Engineer: How does a small helical binder cover a greasy surface that has polar groups set into it and charges around its rim? That is the problem posed by this site on the flagellar secretion chaperone FliS from Desulfuromonadia.

The target sequence is MLTPFNQYQNTQVGTASPEKILIMLYDGAINFSKIALERMEKKDLAGKGKYISKAQAIVSELMNTLNHDVGGGIAQRLEQLYIYVIDEYINANINNSPRALENAIRILTVLRDSWVEAIDIWKRERDAVPPSVHQPGYVAGQAR

The starting minibinder, our first template, is VASSPFDVMFRRLGAEAFGKILLELLRKLVADGRVPRPVVEAVEDFERAYRELAREEARRRRRR

Predicted starting complex, target first:
Amino acid sequence: MLTPFNQYQNTQVGTASPEKILIMLYDGAINFSKIALERMEKKDLAGKGKYISKAQAIVSELMNTLNHDVGGGIAQRLEQLYIYVIDEYINANINNSPRALENAIRILTVLRDSWVEAIDIWKRERDAVPPSVHQPGYVAGQAR
Amino acid sequence: VASSPFDVMFRRLGAEAFGKILLELLRKLVADGRVPRPVVEAVEDFERAYRELAREEARRRRRR
């Protein structure tokens, strides 16, 4: 009774990697923040508000998907950073503050870069099952 | 609720390992520029949380 359609659906559910989703969310929030900053510079207050709202929605999603059981105290502190970023979005919108947007972008970029580094370490350790293919001497040591 | 990206990465690296990376980059941010006091306080809170996790792991090793 199972059809290729059911196999196809199971594959679709597993196609998006959690780490890629995480980075895409950070990149989205950062990009919308930068667009809002450009709109603020152009005195486009409606556009500024629109893109701040889009960025804030993404950060709220990041905060809502935190798993405090697995992350413990680190997850609690991440939540505080997300709250700070959301407060900066509110400040940027109310006070027309480019510095608040720049602060938000700085924090989100550090968070994104931290996850990129963590993901990279995880991938290298996963791929290191055979002899370390990325041995430092691979390129330089071949003459020996 | 479905497993979050945080769940996956925390289980694979451990919250302590991610916390170390994040703390290192946050310290660089604080050192490189003028950041608001709430960011400085968040860095201090992250360092405290990281040390608490390291202490908890050390206690578990002794009980083993």

Analyst: Each candidate is compared with the template, the best design so far. All structures and outcomes here are predictions, with no binding measurements behind them.

Engineer: Binder Leu22 rests against target Leu111 and Ser114. What does Leu22 to Asn do?

Analyst: It ranks lower, so leucine stays. No reliable pose emerges to explain why, but a polar amide probably suits this partly hydrophobic patch poorly.

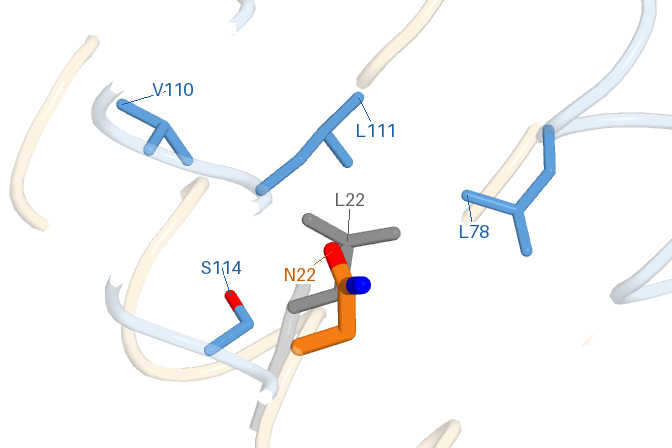
Leu22 to Asn, with the old side chain gray, the new one orange, and target Leu78, Val110, Leu111 and Ser114 blue. Each close-up shows one of several predicted models, with close polar atoms joined by dashes; the text follows the consensus of the predictions, so the two can differ.

Engineer: And Phe6 to Gln? That ring, in the binder's first helix, sits among target Leu22, Leu62, Thr65, Leu66, Tyr82 and Trp115.

Analyst: This candidate ranks far higher and becomes the template. Gln6 still touches target Leu22, Leu62 and Tyr82, and hydrogen bonds to Tyr82 and the Leu62 backbone. Its amide likely satisfies polar groups that a phenyl ring can only cover. Elsewhere, binder Arg12 gains a salt bridge to target Glu19.

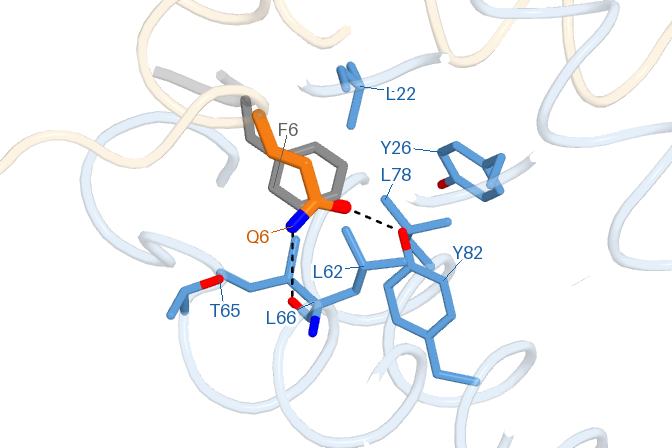
Phe6 to Gln, among target residues including Leu22, Leu62 and Tyr82.

Engineer: Next door, binder Asp7 hydrogen bonds to target Asn67. How does Asp7 to Thr fare?

Analyst: About level, so the template stands. Threonine loses that bond but touches target Asn67 and Val70, perhaps an even trade.

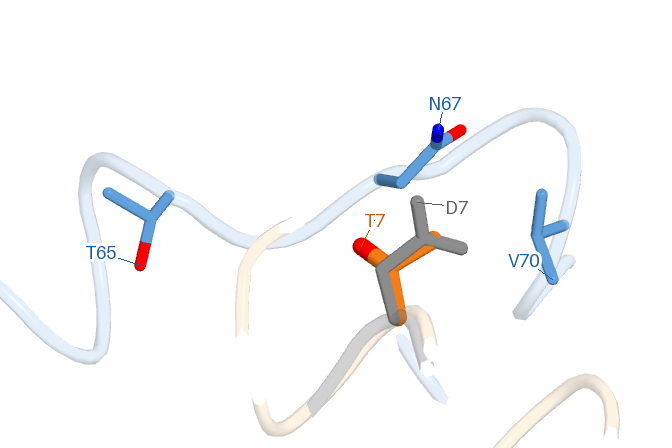
Asp7 to Thr, beside target Thr65, Asn67 and Val70.

Engineer: What about Met9 to Phe, where the binder meets target Glu19 and Trp115?

Analyst: It ranks lower and is dropped. The ring keeps both neighbors and also reaches target Pro18, Ile119 and Trp122. More contact need not mean a better fit, and flexible methionine may settle here more easily.

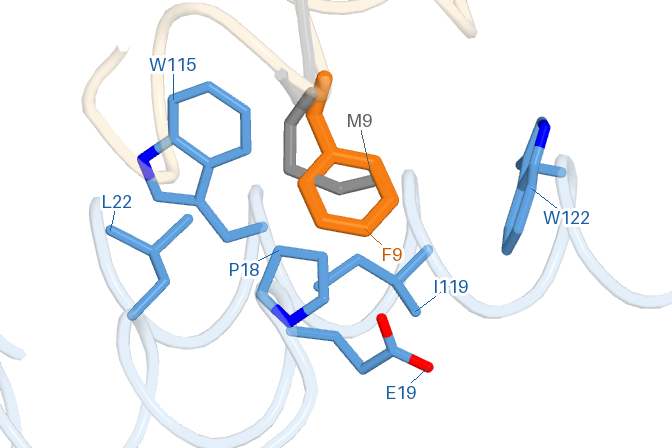
Met9 to Phe, with target residues including Pro18, Trp115, Ile119 and Trp122.

Engineer: Ser3, near the binder's N terminus, has no lasting contact with the target. Does Ser3 to Asn matter?

Analyst: The ranking hardly moves, and serine stays. Asparagine finds no steady partner either.

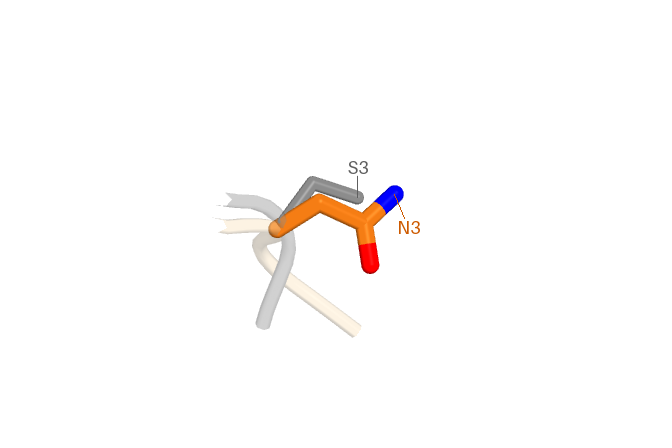
Ser3 to Asn, with no target residue near enough to draw.

Engineer: In the binder's second helix, Phe18 lies against target Ser114 and Trp115. What comes of Phe18 to Ile?

Analyst: A higher rank, and a new template. Ile18 keeps only the Trp115 contact, but binder Gln6, Met9 and Ile21 now reach target Trp115, Ala118 and Ile121, respectively. Some other contacts lapse, yet the smaller side chain may let the helices seat better overall.

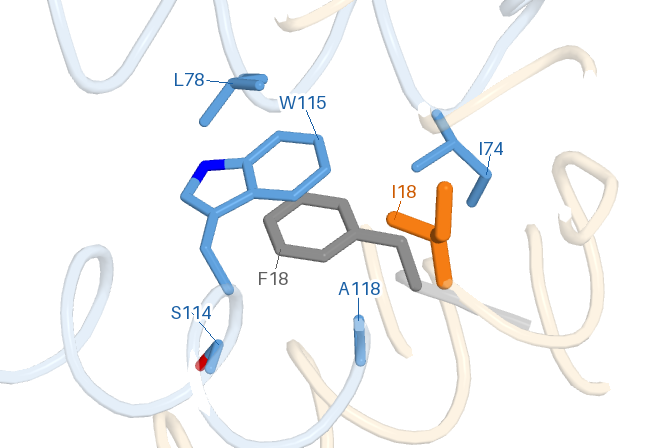
Phe18 to Ile, near target Ile74, Leu78, Ser114, Trp115 and Ala118.

Engineer: Binder Arg34, in a loop, hydrogen bonds through its backbone to target Arg106. What happens with Arg34 to Trp?

Analyst: That candidate ranks far lower and is set aside. Tryptophan leans on Arg106, but the backbone bond is gone. The bulky ring may pull the loop out of position.

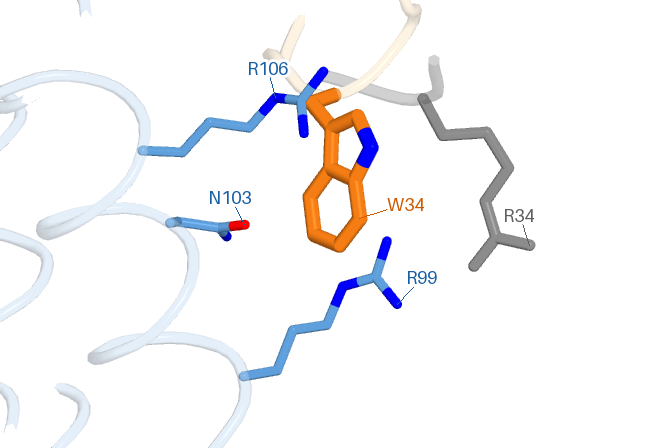
Arg34 to Trp, beside target Arg99, Asn103 and Arg106.

Engineer: Phe46, in the binder's third helix, covers target Ile74, Arg77 and Leu81. And Phe46 to Trp?

Analyst: It ranks lower, so phenylalanine remains. Tryptophan holds Ile74 and Arg77 but loses Leu81, suggesting that the larger ring cannot lie the same way.

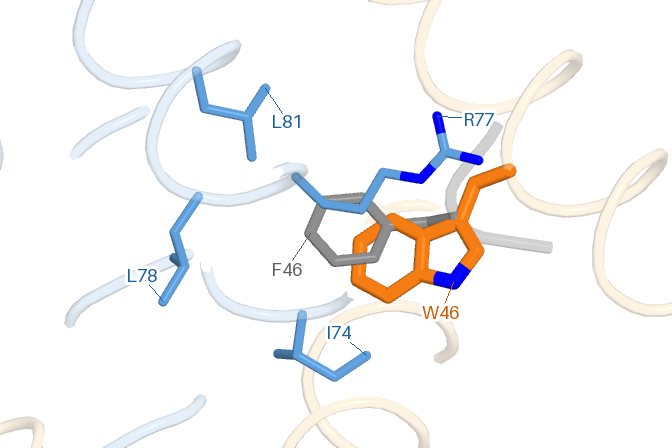
Phe46 to Trp, with target Ile74, Arg77, Leu78 and Leu81.

Engineer: Binder Ile21 contacts target Ser114, Glu117, Ala118 and Ile121. Where does Ile21 to Arg land?

Analyst: Far lower, leaving the template as it is. Arginine keeps those neighbors and even forms a salt bridge with Glu117. That probably cannot repay the cost of putting a charge where isoleucine covers nonpolar surface.

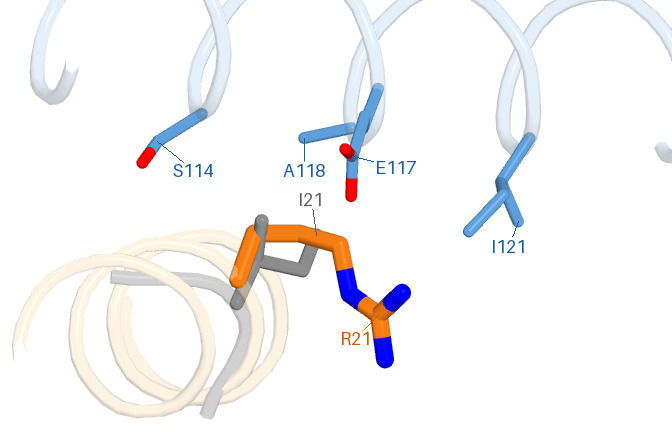
Ile21 to Arg, against target Ser114, Glu117, Ala118 and Ile121.

Engineer: What about Asp45 to His, where the binder's third helix meets target Arg77?

Analyst: This one ranks lower and is not kept. Histidine only grazes Arg77. Its ring may fit awkwardly there, though the contacts leave the cause uncertain.

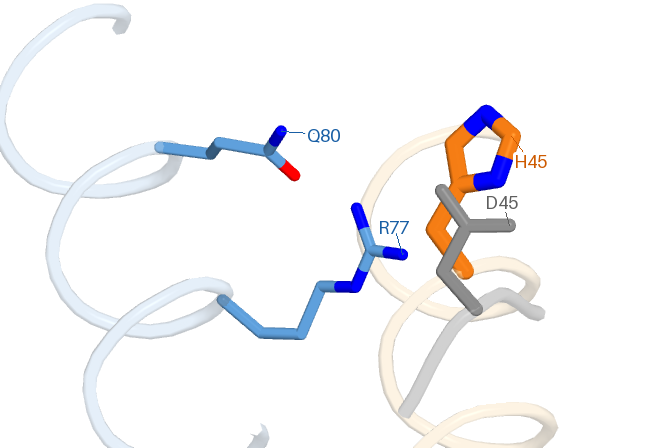
Asp45 to His, near target Arg77 and Gln80.

Engineer: Leu25, in the binder's second helix, rests on target Asp113 and Ser114. How does Leu25 to Arg compare?

Analyst: It ranks higher, and the mutation joins the template. Arginine preserves both contacts and adds a salt bridge to target Glu117. That is the same partner Arg21 finds, but position 25 faces a more polar, acidic patch, where a charge likely comes without sacrificing hydrophobic packing.

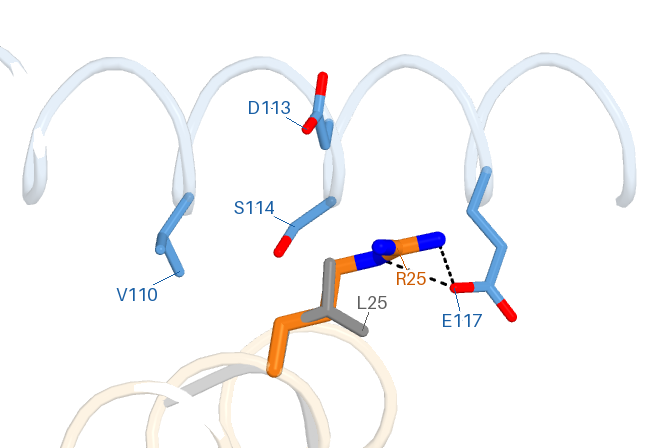
Leu25 to Arg, with target Val110, Asp113, Ser114 and Glu117.

Engineer: Back at the binder loop and its backbone bond to target Arg106, what does Arg34 to Gln do?

Analyst: The rank is essentially unchanged, and arginine stays. Glutamine retains the bond. Set beside the tryptophan result, this suggests that loop geometry matters more here than charge.

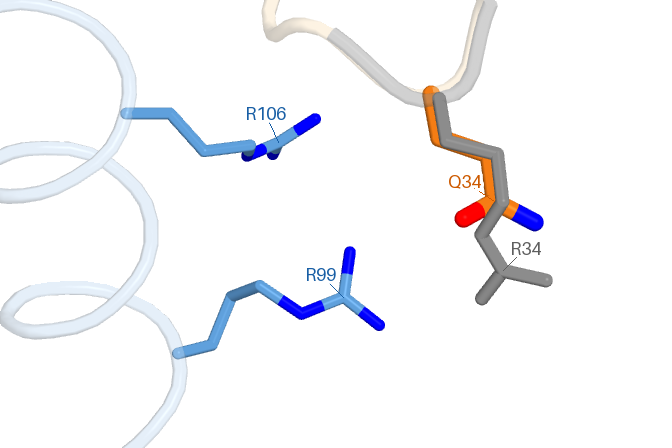
Arg34 to Gln, beside target Arg99 and Arg106.

Engineer: Ala15, early in the binder's second helix, touches target Gly71 and Ile74. And Ala15 to Glu?

Analyst: It ranks alongside the template and is not adopted. Glutamate adds contact with target Gly72 and hydrogen bonds to the backbone of Gly73 and Ile74. The cost of stripping water from its carboxylate may cancel the gain.

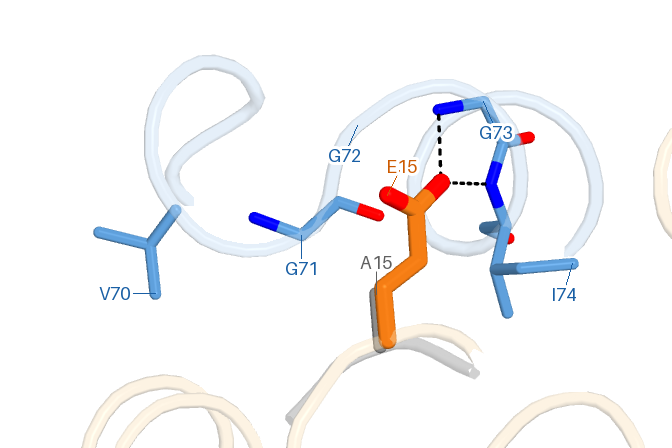
Ala15 to Glu, along target Val70 through Ile74.

Engineer: Binder Val35, in the loop, just brushes target Arg106. What follows from Val35 to Ser?

Analyst: No real shift in rank, so valine remains. Serine's contact is equally faint, and presumably neither contributes much to the interface.

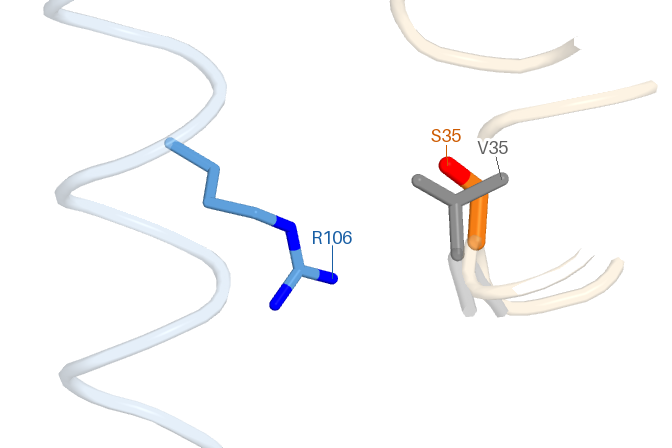
Val35 to Ser, near target Arg106.

Engineer: How about Arg11 to Leu, where the binder's first helix touches target Val70?

Analyst: The two rank about equally, and the template holds. Leucine also meets Val70, while binder Ala15 loses target Gly71. A stretch of hydrocarbon from either side chain seems sufficient.

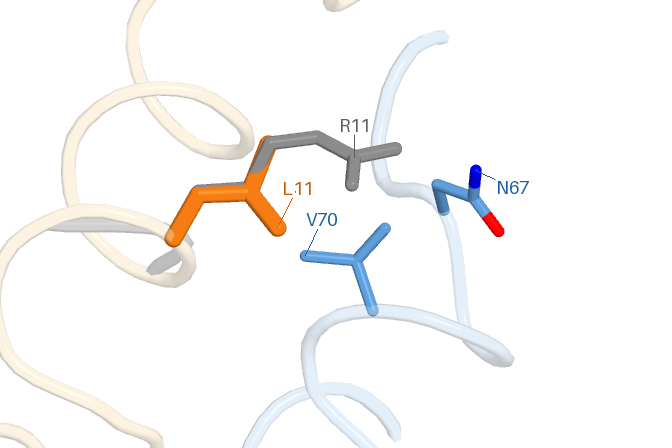
Arg11 to Leu, with target Asn67 and Val70.

Engineer: In the current template, binder Asp45 only skims target Arg77. What does Asp45 to Thr give?

Analyst: A similar rank, so aspartate stays. Threonine sits more fully against Arg77. The negative charge appears dispensable, which points toward shape as histidine's problem, although the templates differ.

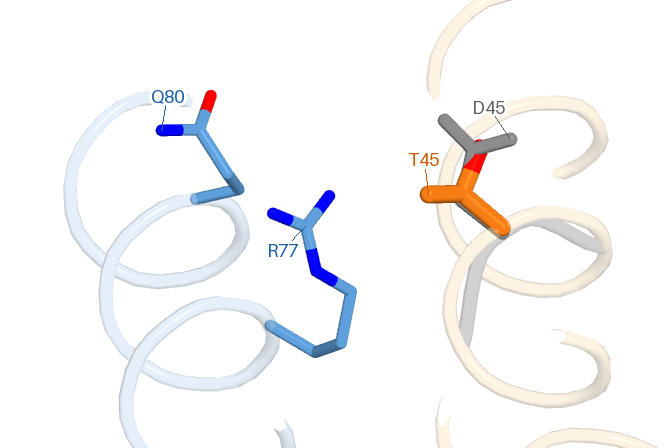
Asp45 to Thr, near target Arg77 and Gln80.

Engineer: Binder Pro36, in the loop before the third helix, lies against target Asn103. What about Pro36 to Trp?

Analyst: It ranks far lower, and proline is retained. Tryptophan touches target Arg99 as well as Asn103, so lost contact is not the explanation. Proline's rigidity may shape the loop, or the large ring may disturb how the binder docks.

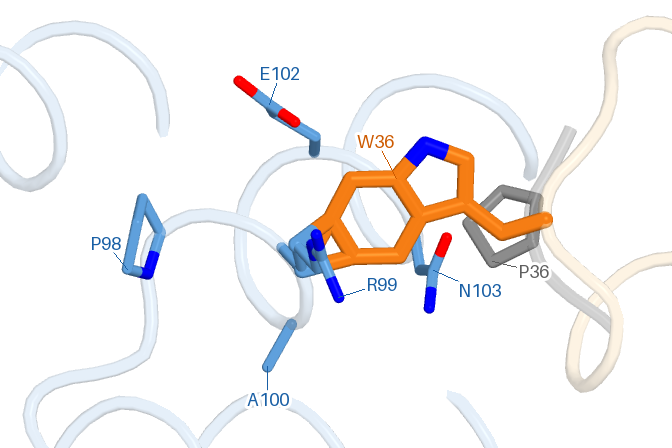
Pro36 to Trp, with the old binder overlaid on the new pose, near target residues including Arg99 and Asn103.

Engineer: Gly33, in the same binder loop, has no consistent target partner. How does Gly33 to Tyr rank?

Analyst: About the same, and it is not carried forward. Tyrosine reaches target Arg106, but that peripheral contact apparently adds little.

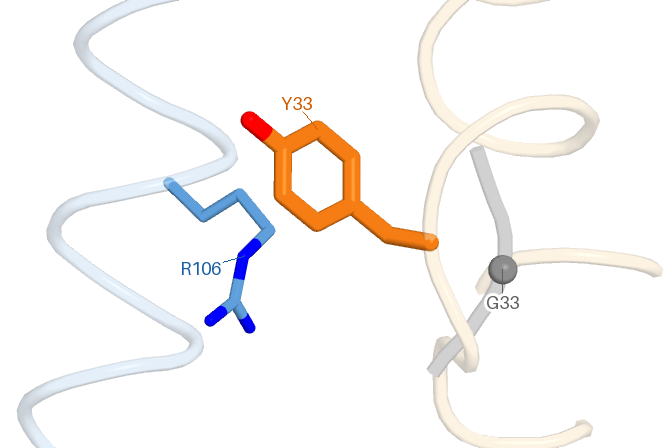
Gly33 to Tyr, beside target Arg106.

Engineer: Which design comes out best overall?

Analyst: The one carrying Phe6 to Gln, Phe18 to Ile and Leu25 to Arg. It ranks far higher than the start, and its interface is predicted with confidence.

Its sequence is VASSPQDVMFRRLGAEAIGKILLERLRKLVADGRVPRPVVEAVEDFERAYRELAREEARRRRRR

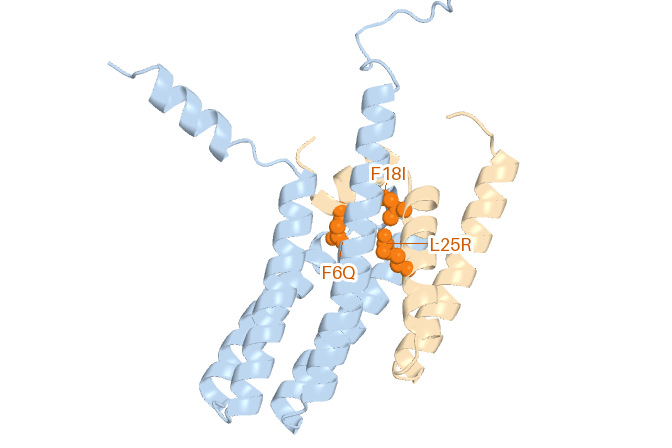
The whole final complex, with the target pale blue, the binder pale orange, and the side chains that differ from the start as orange spheres.

Engineer: So what does this target want from a binder?

Analyst: The predictions favor a hydrophobic face with precisely placed polar groups. At binder position 6, they favor an amide that can hydrogen bond to target Tyr82 and the Leu62 backbone. At position 25, they favor a long, positive side chain that reaches target Glu117.

Along the target helix bearing Ser114, Trp115 and Ala118, they favor moderately sized nonpolar side chains: binder Met9, Ile18, Ile21 and Leu22. Binder Phe46 suits the patch formed by target Ile74, Arg77 and Leu81, and the binder loop does best with Pro36 and its backbone bond to target Arg106 intact. Binder positions 3, 7, 11, 15, 33 and 35 tolerate the mutations tried.

The predictions disfavor phenylalanine at binder positions 6, 9 and 18, tryptophan at 34, 36 and 46, arginine at 21, asparagine at 22 and histidine at 45. An extra contact or salt bridge seems to help only when the side chain also suits its surroundings.